Researcher: The target is a polymerase nucleotidyl transferase domain-containing protein from Clostridiaceae.

Target sequence: MKLLNDLKLNKIDNLISLAVFGSYGTKYWREGNSDIDILVLIIKRYDIMDEINLEEIILPILKKFFNYENIHLTFLNMSDYDNRLAKQYLDSKNKLIIDEFKEIDFRLYVNKYLRENEWLIRKTREDSKLLEDINGSRL

Starting binder: SPREELLKILTRAYLRKMQRRVKKLKQLRAKRRAGEITPDEAARMQLVRERLLELYESFVRFLAKNRVELSEKDQREYIEIKANYEAFKKE

Modeller: All structures and binding changes here are computed predictions, not measurements.

Researcher: Is predicted binding up, down or flat after R20F, in the binder's first helix?

Modeller: Far down. Arg20 forms salt bridges with target Glu55 and Glu56 and rests against Leu59, whereas phenylalanine only grazes target Asn70 and His72. It seems to offer too little in exchange, so arginine stays.

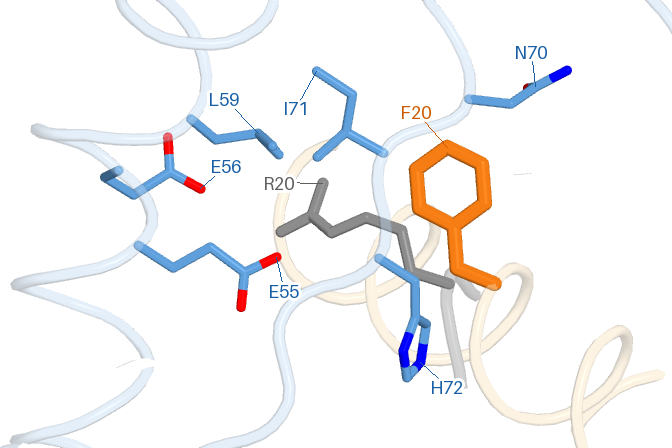
R20F near target Glu55, Glu56, Leu59 and Asn70, with the old side chain gray, the new one orange and target residues blue. These views use one predicted model apiece and draw its polar contacts as dashes; the description keeps to bonds found in a majority of the models.

Researcher: Does A13H, also in helix 1, give better affinity than the parent sequence has?

Modeller: No, much poorer predicted affinity. Ala13 sits against target Glu56. The histidine mutant cannot be placed reliably on the target, so the cause is unclear.

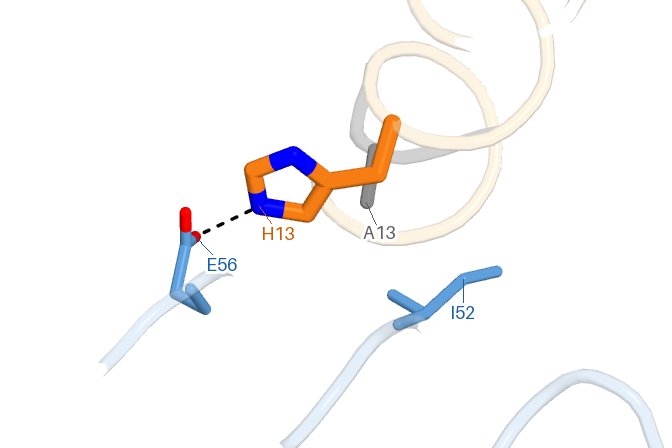
A13H near target Ile52 and Glu56.

Researcher: Suppose I say L47I, in helix 2, would impair recognition of the target. True?

Modeller: True, recognition is predicted to suffer. Both side chains lie against target Leu85, so the contacts don't explain the loss.

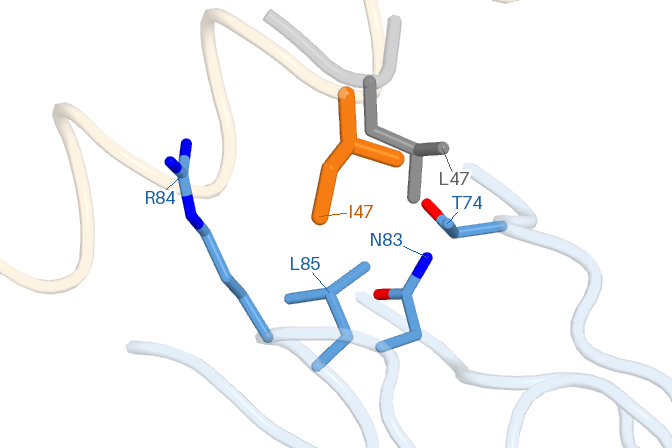
L47I near target Arg84 and Leu85.

Researcher: I need a binder at least as good as the parent sequence. Does D40H, in helix 2, clear that bar?

Modeller: No, it is predicted to fall far short. Asp40 pairs with target Arg84, and histidine lacks the necessary negative charge. That may be the reason, but the mutant's placement is uncertain.

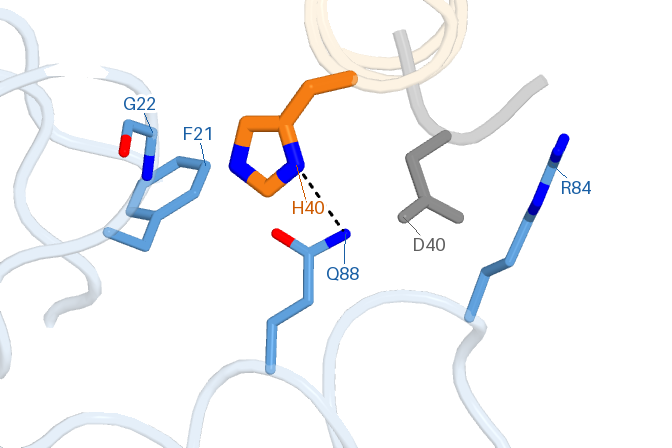
D40H near target Arg84 and Gln88.

Researcher: Is the K23F mutant, in helix 1, predicted to be the better binder?

Modeller: No, predicted worse. Lys23 donates a hydrogen bond to target Asn70; phenylalanine cannot, and only brushes target Asp35. Other contacts shift too, so the lost bond may be only part of the cost.

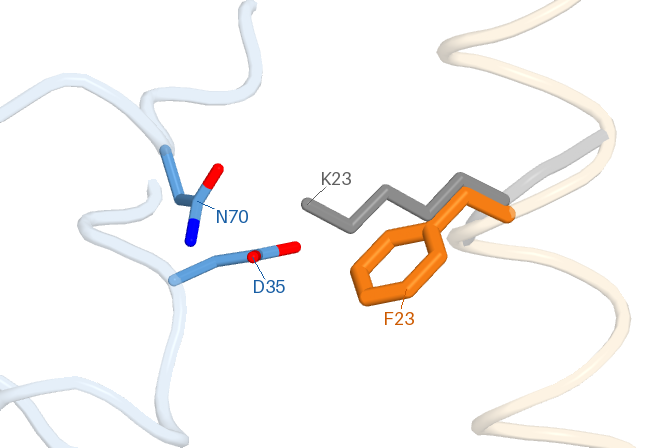
K23F near target Asp35 and Asn70.

Researcher: Up, down or flat after Q27K, in helix 1?

Modeller: Predicted binding goes up. Gln27 hardly reaches target Asp35, while lysine forms a salt bridge with that loop residue, which likely explains the gain. Q27K joins the parent sequence.

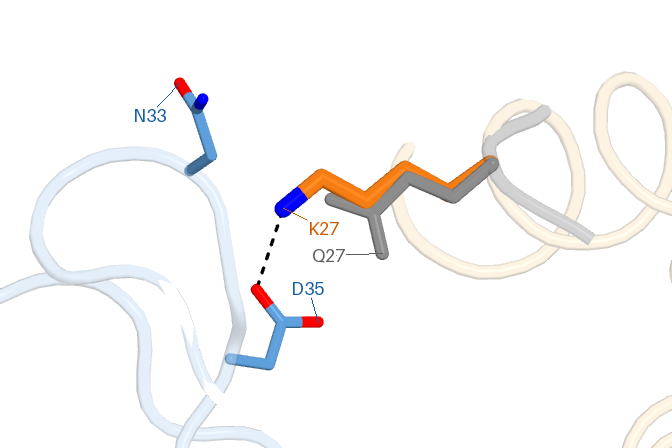
Q27K near target Asn33 and Asp35.

Researcher: Does S58L, in helix 2, improve affinity over that parent sequence?

Modeller: No, computed affinity is much poorer. Ser58 skims target Ile48, and leucine settles against target Met49. Meanwhile, binder Tyr14 loses its packing with target Met49 and Ile52, suggesting that the added bulk displaces a useful contact.

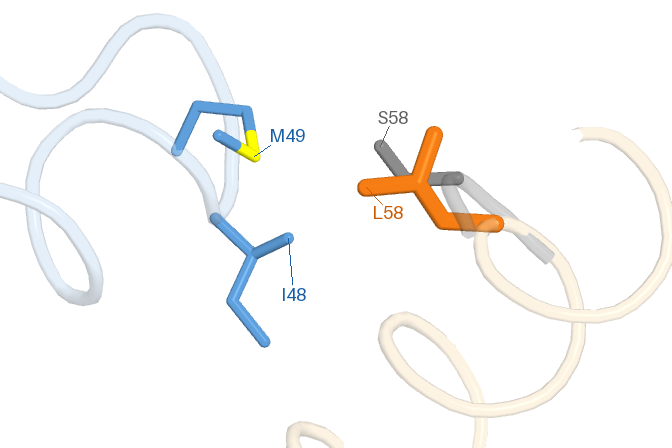
S58L near target Ile48 and Met49.

Researcher: R51L, in helix 2, would impair recognition. True?

Modeller: Not true; modelled recognition improves. Arg51 makes a salt bridge with target Glu51 but lies close to the positive target Arg45. Leucine touches both only lightly, so relief from repulsion may outweigh the lost bridge in this background. The swap is carried forward.

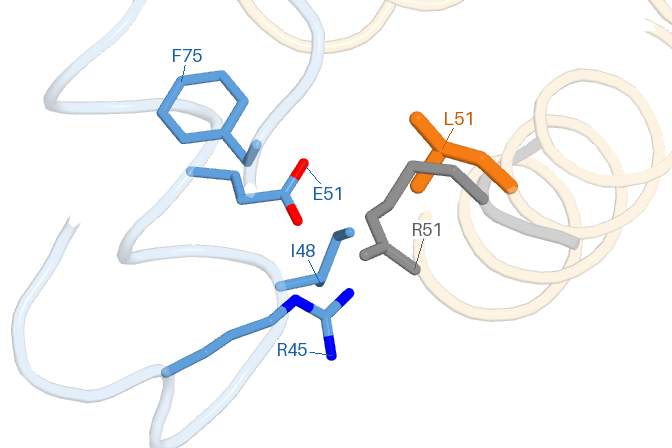
R51L near target Arg45, Ile48 and Glu51.

Researcher: Does K24R, in helix 1, at least match the parent sequence?

Modeller: No, its predicted binding falls short. Either residue bridges target Asp35 and Asp37 and leans on His72. However, binder Lys17 and Arg21 lose their salt bridges to target Glu51 and Glu55, respectively, so accommodating arginine may disturb its neighbours.

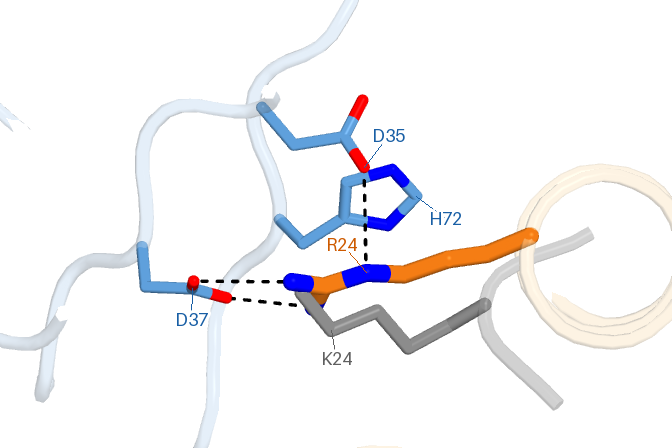
K24R near target Asp35, Asp37 and His72.

Researcher: Is the K17F mutant, in helix 1, expected to bind better?

Modeller: Yes, predicted better. Lys17's salt bridges to target Glu51 and Glu55 disappear, but the ring lies against both residues and target Ile52, and reaches target Phe75. This partly hydrophobic patch seems to reward packing over charge. Phe17 enters the parent sequence.

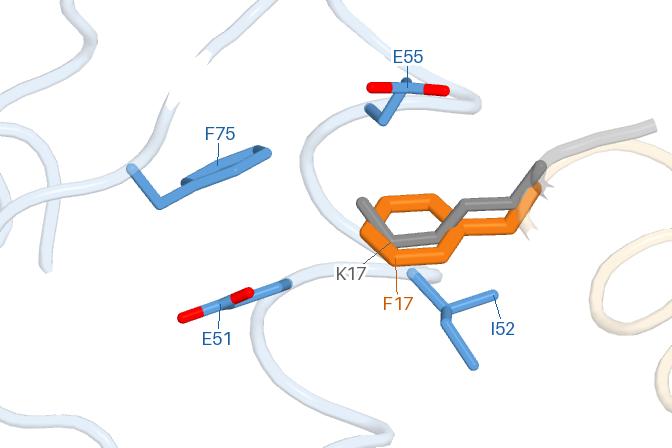
K17F near target Glu51, Ile52, Glu55 and Phe75.

Researcher: Does binding go up, go down or stay flat with R21D, in helix 1?

Modeller: Sharply down, in the prediction. Arg21 pairs with target Glu55 and hydrogen-bonds to the backbone of target Leu73. Aspartate is shorter and would plausibly repel that glutamate, though the mutant has no dependable bound structure.

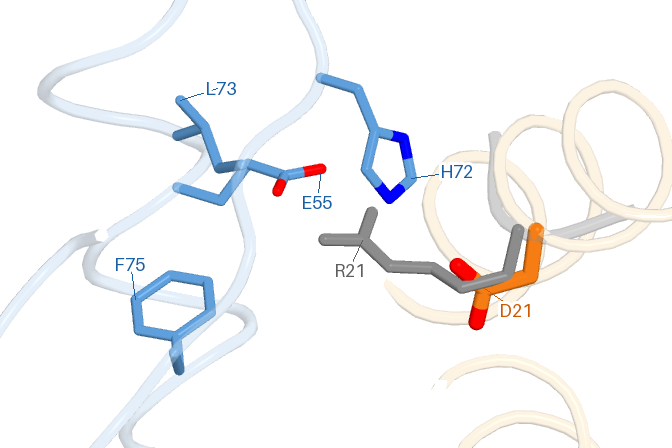
R21D, laid onto the parent sequence's pose, near target Glu55, His72 and Leu73.

Researcher: Do L51R and L55A together, both in helix 2, give better affinity than the parent sequence?

Modeller: Yes, better predicted affinity. The restored Arg51 regains its salt bridge to target Glu51 and packs against Ile48 and Arg45, despite the like charge nearby. Ala55 keeps only a trace of leucine's contact with target Ile48, which binder Phe17 now reaches while leaving target Phe75. Since removing Arg51 helps in the earlier background, its value may depend on its neighbours, but neither swap can be credited alone. Both are kept.

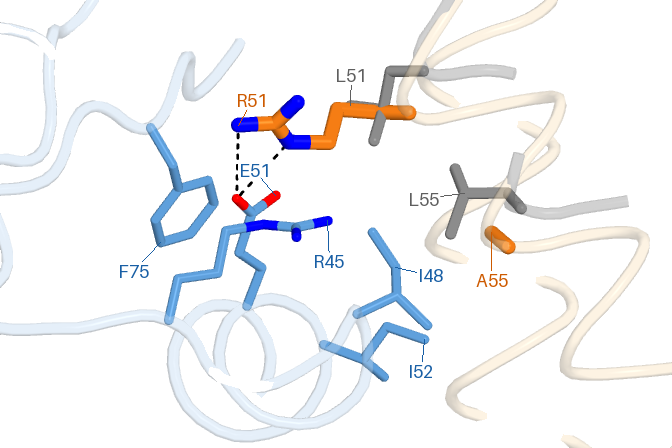
L51R and L55A near target Arg45, Ile48, Glu51 and Ile52.

Researcher: Is it true that A13Y, in helix 1, would impair recognition?

Modeller: No, predicted recognition holds steady. Tyrosine keeps alanine's contact with target Glu56 and adds Ile52 without clear benefit, so Ala13 stays. Bulk alone therefore seems unlikely to explain the histidine result.

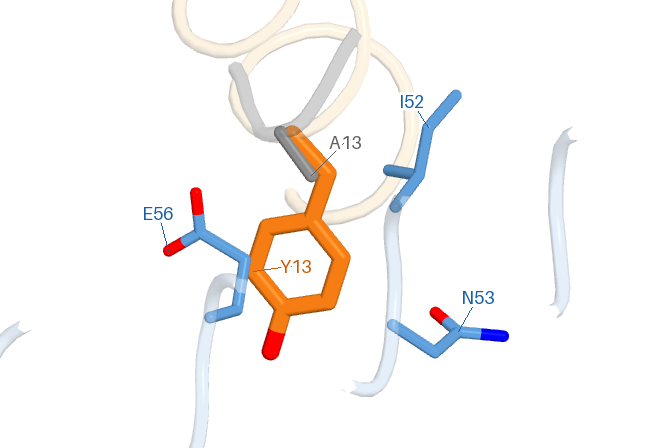
A13Y near target Ile52, Asn53 and Glu56.

Researcher: With the parent sequence as the bar, does A43G, in helix 2, clear it?

Modeller: Yes, it is predicted to roughly match it. Ala43 touches target Arg84, while glycine makes no lasting contact, suggesting that this packing contributes little. The parent sequence keeps alanine.

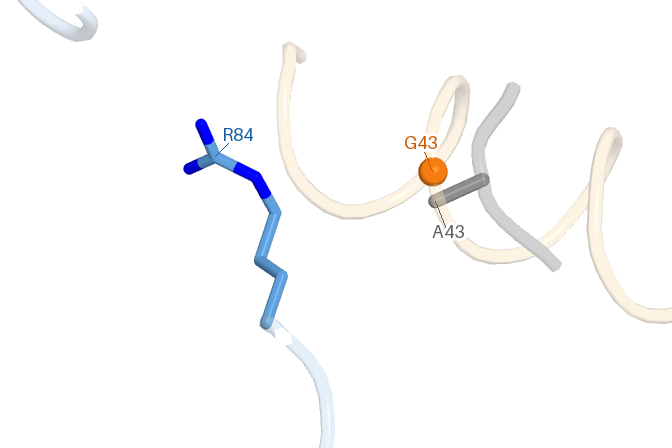
A43G near target Arg84.

Researcher: Is the R20W mutant, in helix 1, predicted to be the better binder?

Modeller: No, predicted comparable. Tryptophan gives up the salt bridges to target Glu55 and Glu56 but, unlike phenylalanine, stays against target Leu59 and also packs with Lys63 and Asn70. That broader contact may compensate. Arg20 remains.

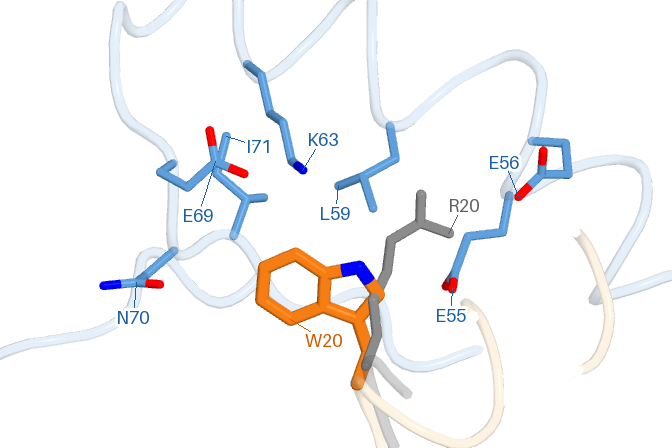
R20W near target Glu55, Glu56, Leu59, Lys63 and Asn70.

Researcher: Up, down or flat for R21M in helix 1 together with A55M in helix 2?

Modeller: Computed binding is far down. Met21 loses arginine's links to target Glu55 and Leu73, while Met55 packs against target Ile48 and Ile52, where alanine makes little contact. Given R21D, I suspect the loss of Arg21, but this mutant doesn't separate the swaps.

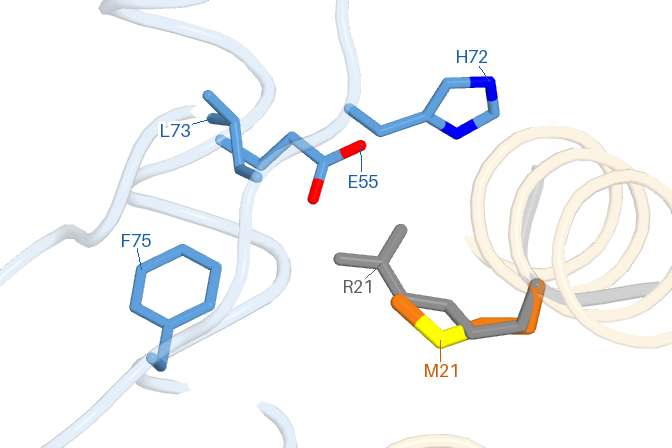
R21M near target Glu55, His72 and Leu73.

Researcher: Does R16H, in helix 1, give better affinity than the parent sequence?

Modeller: No, predicted affinity is about equal. Arg16's salt bridge to target Glu56 gives way to a glancing contact, so that bridge appears dispensable. The swap is not kept.

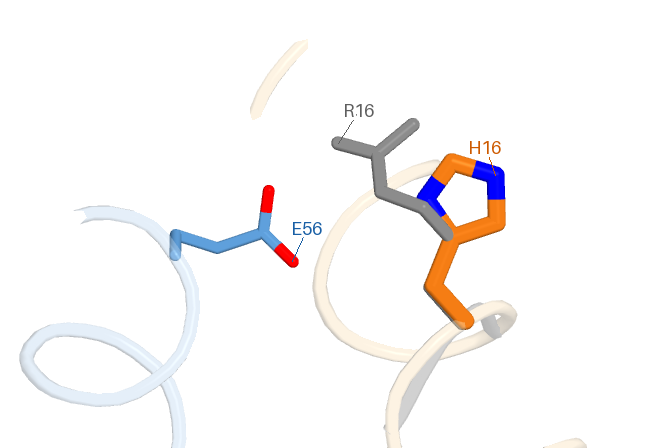
R16H near target Glu56.

Researcher: Which design ranks best overall?

Modeller: The one carrying K17F, Q27K and L55A, predicted to bind far better than the start: SPREELLKILTRAYLRFMQRRVKKLKKLRAKRRAGEITPDEAARMQLVRERLLEAYESFVRFLAKNRVELSEKDQREYIEIKANYEAFKKE

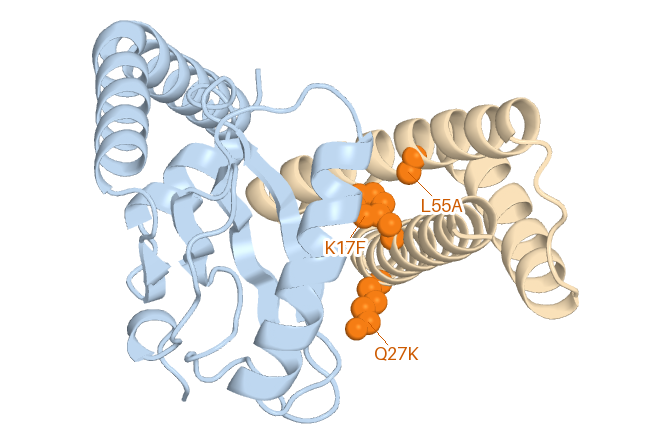
The final complex, with the target pale blue, the binder pale orange and the side chains from K17F, Q27K and L55A as orange spheres.

Researcher: What does this target want from a binder?

Modeller: The predictions favor positive side chains along helix 1 facing the target's acids: binder Arg21 at target Glu55, Lys24 at Asp35 and Asp37, and Lys27 at Asp35. Binder Lys23 adds a hydrogen bond to target Asn70. Beside these, they favor aromatic packing, with binder Phe17 and Tyr14 covering the target helix around Ile48, Met49 and Ile52. Binder position 20 accepts arginine or tryptophan, both of which reach target Leu59.

On helix 2, they favor an acid at position 40 for target Arg84, leucine over isoleucine at 47, and Arg51 combined with a small residue at 55. Binder positions 16 and 43 seem more forgiving.

The predictions argue against replacing binder Arg21 or Asp40, and against phenylalanine at 20 or 23, histidine at 13, leucine at 58 and even the conservative swap to arginine at 24.